# A helical minibinder on ER membrane protein complex subunit 2

The starting design is a 90-residue helical minibinder that lays its second and third helices against ER membrane protein complex subunit 2 from leotiomyceta. Every structure and binding outcome here comes from prediction, and none has been measured.

Target sequence: MWRLANQKKPIHKRRVALLRSTGKAAEAVAGLTALLDFSPTDAEAWAELADVYLEQGLYAQSVYALEEVLLLSPNAWNIHARLGEIEYMAASTAAGGSDAATQKYAAESLKRFCRSIELCDDYLRGFYGLKLVTSFVLKNAGKWPRQKNDSAHSSSRDGAEDFALPDTATVERLGQLATEKLSEIVRRYTAKEAHWSGYDEAEIAAARELLAGEPAAVVR

Starting binder sequence: MTRAEIEEVIRFLKELKREVPPDVHNYDIVKSQITGLEALPEEDARHAAKRLLARAEGLEREAEEHPGTEFGPFAERFRELIALLRRVLA

Structure prediction before any mutation:
């Protein structure tokens, strides 16, 4: 039994690839779910399931699939950043259908990017995402429902809902931190410094474009 | 597994999440399972519940083998979760 199931895994993955290429997303989800029943530690399959969900705009399902990847690899800073990106997309497109849902997605997105940069302190996508979400929060928070008891947010974390946005001053500091780190990465990459040459040029170009809208005081 | 039974599991997990400190791995496990059970249709939620049962059984064994660990205070809660999941998956 075990040997037959293991021998069929490459066949199942090829079938899923065909289903995706022909636009049969529901059948691809079913195939990936069946695969994951036999191989629940297959991080690649979880990540593919997340992508299939995201292609359909199913943000909550995509988040779930990547959270399963994180249970397998808790320190994967790239997956934390990817979750931040998905939740930012959900917030920025108003996918939750209300200002309260948008606020929750933005708060989760911020938390994910913060975790990503804690785990990898020179991860460009983490700081890029942090800059995007902090800017989004500062621009839009006035439209959102007030969070309960901002002054007691520490005690509410012990017995309340999953998360709340930090205060405006903290969001501003996080955005400034992202700007400063992105500026450092771009400068050192452009100067061709050792240990700073491994970045993707397209991501560097995006960071330069983002920074072009910031005060010049932090650029060196 | 019916939507009502899924909601019963979700309620249990939400209560458990309030008991778990937010900076430990068990919090993330509980949070991800709530996300899945809330978002997934019934047939996919049954698959998620089966995986959660296996995970809960592992956590309960760890608590028994290493009672001084972060799992120790939650051993009884894991046993309650296991019993609930076995009932709804039967």

Along binder helix 2, H25 and I29 rest on target L71, S32 lies against target E67, and Q33 hydrogen-bonds to target E68. Binder T35 touches target Y64 and hydrogen-bonds to E67. At the end of the helix, A39 meets target A60 and Q61, and L40 in the following loop leans on target Y64.

From helix 3, binder H47 contacts target T33 and D37, while R51 and R55 form salt bridges with target D37 and E68, respectively. Binder K17 pairs with target D162, and K31 with target E108. Each variant is built on the working design, the best so far, and compared with it.

## K31N

The predicted verdict on K31N is strongly detrimental. The binder's lysine pairs with target E108, though it also sits near the like charge of target R112. Asparagine, shorter and neutral, only grazes target D162. Binder D28 gains a salt bridge to target R115, while binder H47 loses its packing against target T33. The lost charge pair may matter, but the changes reach beyond it. K31 stays.

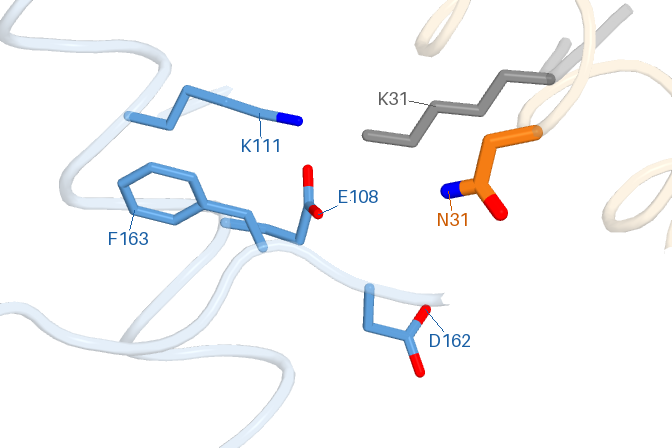
K31N near target E108, K111, D162 and F163, with the old side chain in gray, the new one in orange and target residues in blue. Dashes in these pictures mark polar contacts in a single prediction; the discussion ignores those that don't recur across predictions.

## A39I+D44E

For A39I+D44E, the model expects binding to fall. Binder A39 touches target A60 and Q61 and makes a backbone hydrogen bond to Q61; isoleucine keeps only the packing on Q61. Binder D44 scarcely reaches the target, whereas glutamate lies against target T33. The pose shifts, and binder K31 gains a salt bridge to target D162 while R55 loses its own to target E68. A branched side chain may fit poorly at 39, but the two effects cannot be separated. Neither substitution is kept.

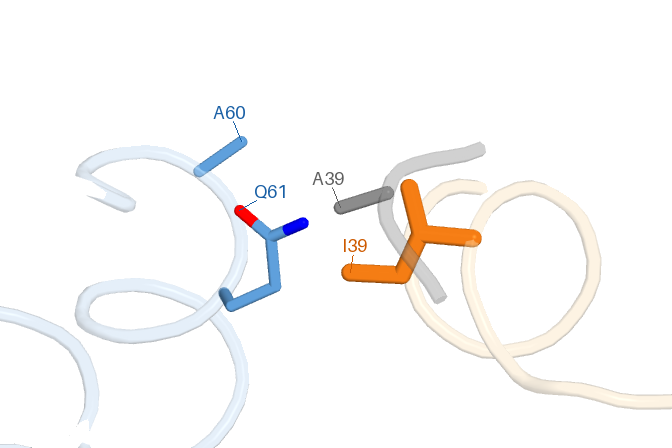
A39I beside target A60 and Q61.

## S32N+L40M

After S32N+L40M, the binder is predicted to hold the target far more loosely than the working design does. Both new side chains keep the old partners, N32 against target E67 and M40 against target Y64. Elsewhere, binder R51 loses its hydrogen bond to Y64, and binder K31 moves from near target R112 onto D162. These modest changes do not readily explain so large a drop, and the pair is discarded.

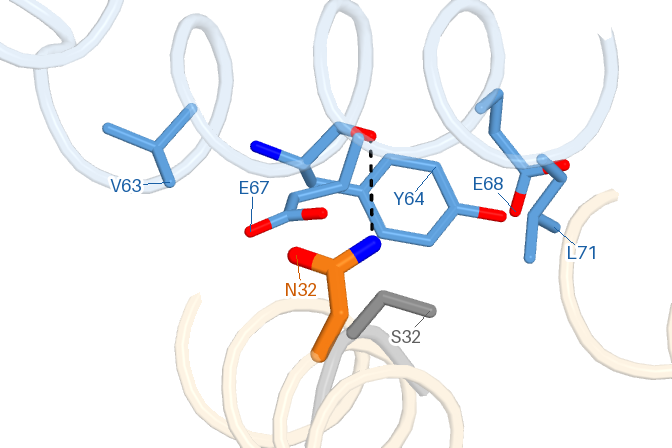
S32N among target V63, Y64, E67, E68 and L71.

## I29V+R51G+R55K

Carrying I29V+R51G+R55K, the modelled complex appears much less stable, and it has no reliable pose. In the working design, binder R51 pairs with target D37, lies against W46 and hydrogen-bonds to Y64. Glycine can do none of this and also tends to weaken a helix. Valine shortens the side chain resting on target L71, and lysine keeps the charge facing target E68 but lacks arginine's broad hydrogen-bonding group. R51G is the natural suspect, though it is not isolated. All three are dropped.

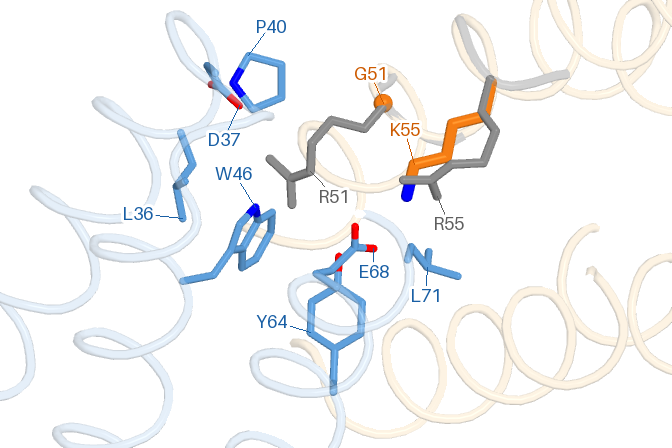
R51G and R55K, with the variant laid onto the earlier design's pose, near target D37, W46, Y64 and E68.

## S32R

S32R is predicted to be severely detrimental. An arginine beside target E67 looks attractive on charge alone, yet the model can no longer place the binder with confidence. Serine already lies against that glutamate, so there is probably too little room for a long side chain. The binder keeps S32.

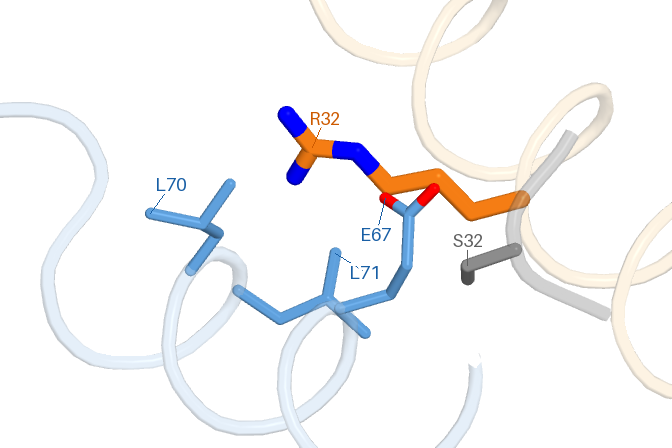
S32R beside target E67, L70 and L71.

## K31L+S32R

With K31L+S32R, the model expects binding to fall steeply. Leucine removes the charge that pairs with target E108, arginine again replaces the serine against target E67, and no dependable pose emerges. Since S32R does this alone, we learn only that K31L does not rescue it. The working design is unchanged.

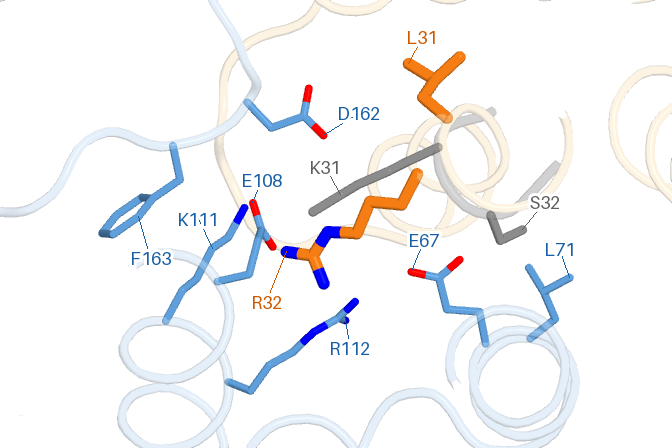
K31L and S32R near target E67, L71, E108, K111, R112 and D162.

## L40E

After L40E, the binder's predicted hold on the target is much weaker. Leucine offers a nonpolar surface to the ring of target Y64, and with glutamate the placement becomes uncertain. A carboxylate is costly to shield from water, which plausibly makes it a poor partner for that ring. L40 is retained.

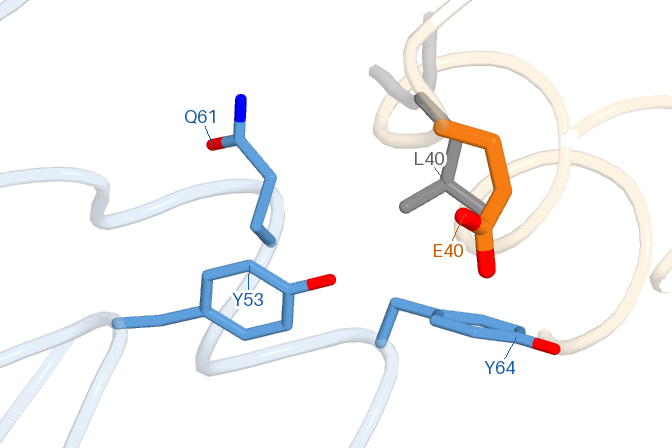
L40E, with the variant laid onto the earlier design's pose, near target Y53, Q61 and Y64.

## A39Y

Carrying A39Y, the complex appears less stable in the model. Tyrosine keeps alanine's contact with target A60 and the backbone hydrogen bond to Q61, but loses the packing against Q61. The pose shifts, with binder D28 reaching target R115 and binder H47 losing its packing on target T33. As with isoleucine, the binder seems to move to accommodate the bulk. Alanine stays.

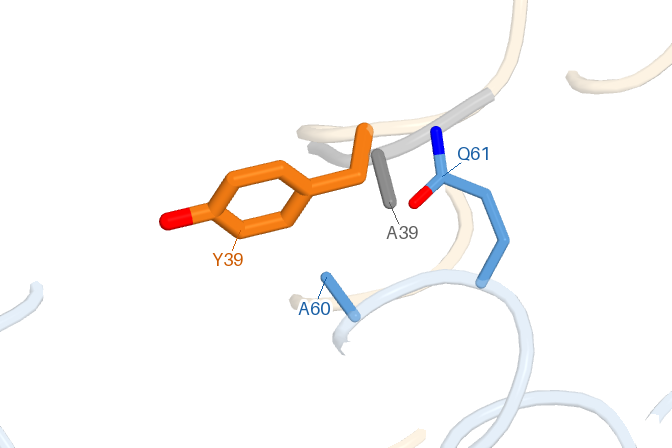
A39Y beside target A60 and Q61.

## T35H+A49V

The computed verdict on T35H+A49V is beneficial. Histidine preserves threonine's hydrogen bond to target E67 and trades packing on target Y64 for packing on E67 itself, a reasonable fit for a ring that can donate to a carboxylate. Binder position 49 makes no consistent target contact as alanine or valine, so any effect there is presumably indirect. Neither can claim the gain alone, and both enter the working design.

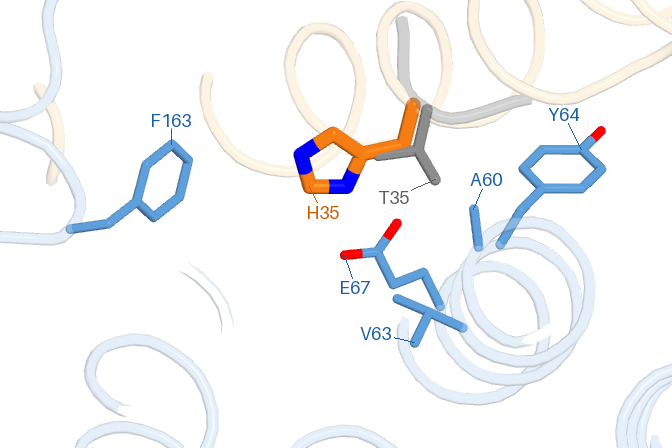
T35H among target A60, V63, Y64, E67 and F163.

## K17R+N26L+D44F

For K17R+N26L+D44F, the model expects binding to rise. Binder D44 only brushes target V29 and Y53, whereas phenylalanine settles onto target V29, A30 and T33. Arginine at 17 gives up the salt bridge to target D162 and just grazes G159 and E161, and position 26 has no lasting contact before or after. Covering a largely nonpolar patch with an aromatic ring is the likeliest source of the gain, although that is an inference. All three carry forward.

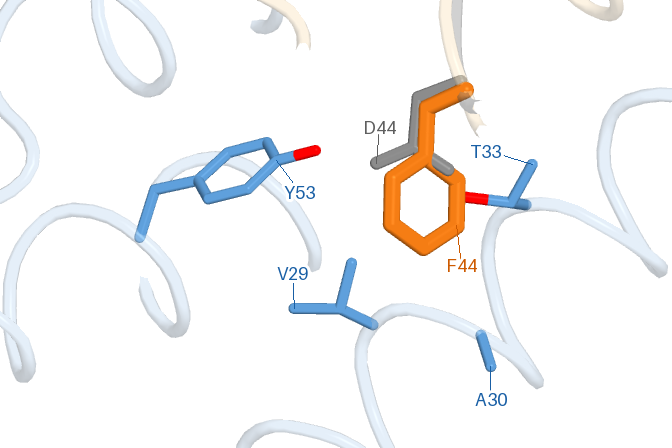
D44F beside target V29, A30, T33 and Y53.

## H25R+L84R

After H25R+L84R, the binder is expected to grip the target far less tightly. Histidine rests on the side chain of target L71, while arginine instead hydrogen-bonds to its backbone. Position 84, on binder helix 4, has no regular target contact either way, but replacing a leucine with a charge could disturb the binder's own packing. Either might be responsible, and neither is adopted.

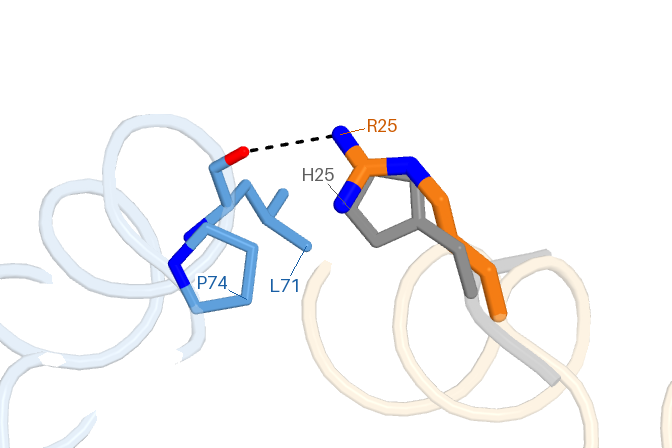
H25R near target L71 and P74.

## P41D

Carrying P41D, the predicted complex appears more stable than the working design. Neither proline nor aspartate makes a persistent target contact, so the contacts do not explain the gain. The residue lies in the binder loop leading into helix 3, where aspartate might help cap the helix or ease the backbone. P41D joins the working design.

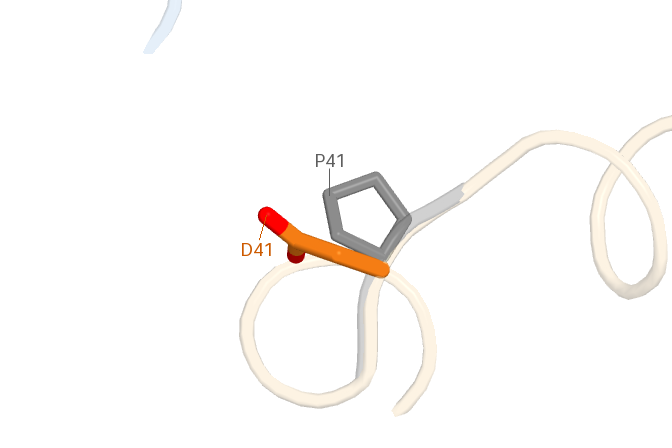
P41D, with no target residue close enough to be drawn.

## A39Q

In the prediction, A39Q is heavily detrimental. Alanine still sits against target A60 and Q61, with its backbone hydrogen bond intact, but glutamine leaves the binder without a trustworthy pose. Branched, aromatic and now flexible polar replacements have all fared worse here, which points to size as the common problem. A39 remains.

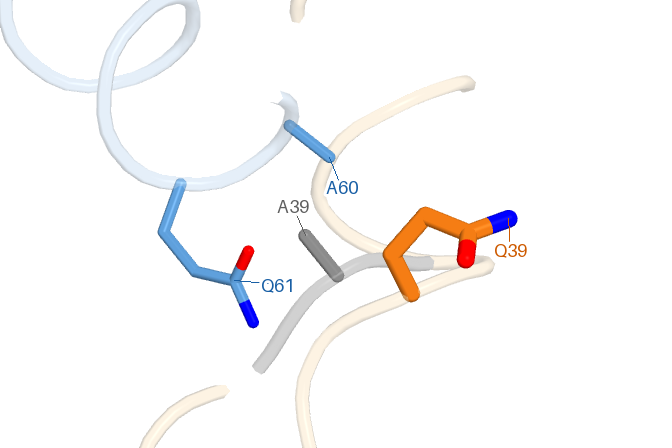
A39Q beside target A60 and Q61.

## Q33W

For Q33W, the model expects a sharp fall in binding. Binder Q33 hydrogen-bonds to target E68, and with tryptophan no convincing arrangement is found. The large, rigid indole probably cannot reproduce that bond in the space a slender amide occupies. The substitution is set aside.

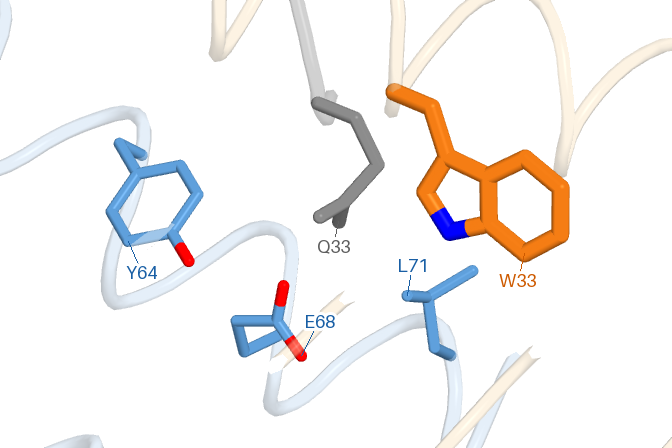
Q33W among target Y64, E68 and L71.

## H35T

After H35T, the binder is predicted to hold on about as tightly as the working design does. The restored threonine hydrogen-bonds to target E67 and lies against it, as histidine does, and also touches target Y64. Binder K31 gains a salt bridge to E67 and moves away from target K111. The two residues look interchangeable in this background, which cautions against crediting histidine for the earlier gain with A49V. The working design keeps H35.

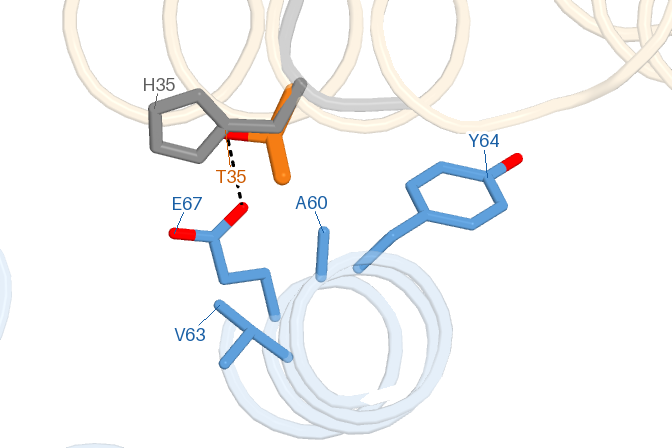
H35T among target A60, V63, Y64 and E67.

## G36Y+A48F

Carrying G36Y+A48F, the complex appears far less stable in the model. Binder G36 and A48 each make only glancing contact with target Y64, and two aromatic rings in their place leave the pose unresolved. Light contact need not mean spare room: these small residues may be what allows Y64 to nestle against the binder. Either ring could be the obstacle, and both are rejected.

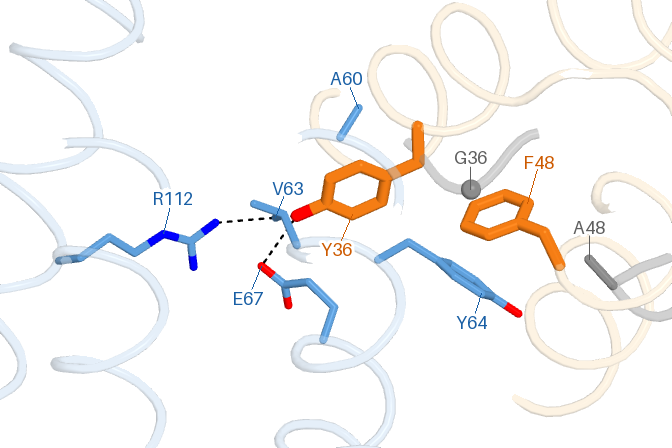
G36Y and A48F near target A60, V63, Y64, E67 and R112.

## R17G+G36T+R51D

The predicted effect of R17G+G36T+R51D is strongly detrimental, with no well-defined pose. Binder R17 hardly touches target G159, so glycine removes little direct contact. Threonine adds a branched side chain close to target Y64. Aspartate at 51 gives up arginine's contacts with target D37, W46 and Y64 and would put a negative charge opposite D37. That reversal is the most obvious liability, though the three are confounded. None is kept.

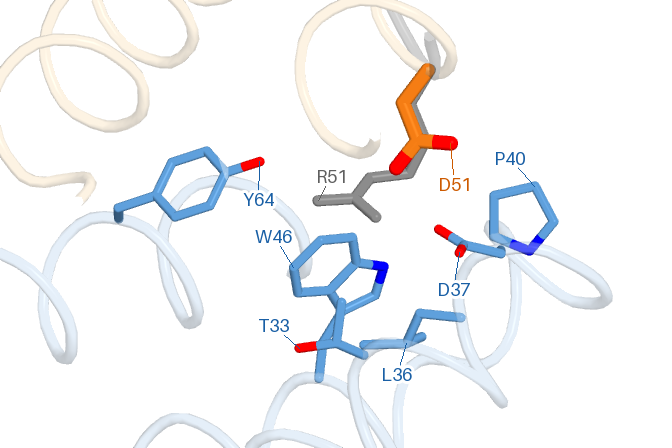
R51D, with the variant laid onto the earlier design's pose, near target T33, L36, D37, P40, W46 and Y64.

## The resulting design

The best design overall carries K17R+N26L+T35H+P41D+D44F+A49V. It is predicted to bind far better than the start, and its interface is modelled with confidence.

Final binder sequence: MTRAEIEEVIRFLKELRREVPPDVHLYDIVKSQIHGLEALDEEFARHAVKRLLARAEGLEREAEEHPGTEFGPFAERFRELIALLRRVLA

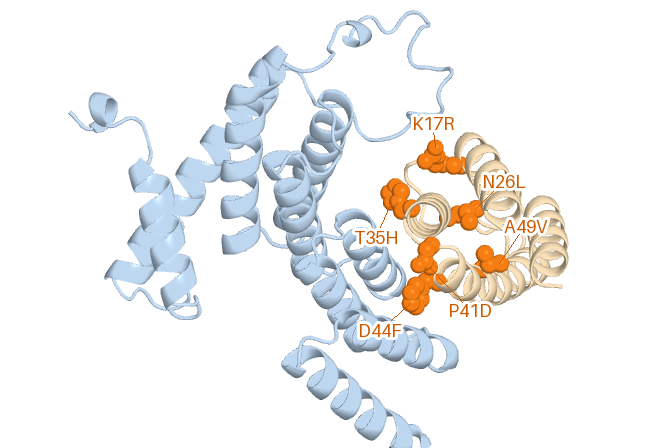
The whole final complex, with the target in pale blue, the binder in pale orange and the side chains that differ from the start as orange spheres.

## What this target wants from a binder

The predictions favor hydrogen-bond donors and positive charge facing the target's acidic residues. Binder H47 and R51 serve target D37, Q33 and R55 serve E68, and histidine or threonine at 35 serves E67. Both variants that remove R51 lose their pose, though each carries other substitutions. Lysine is preferred to asparagine at binder 31, but the reason is unclear, since the final design lacks the salt bridge to target E108.

They also favor well-fitted cover for the nonpolar surfaces: binder H25 and I29 on target L71, L40 on Y64, and F44 on V29, A30 and T33. Aspartate at binder 41 is favored too, without any steady contact.

Where the helices approach closely, the predictions favor small residues, namely binder S32 and A39 and, less certainly, G36 and A48. They argue against bulk at these positions, even when its charge looks complementary, and against tryptophan at binder 33 or a carboxylate at binder 40.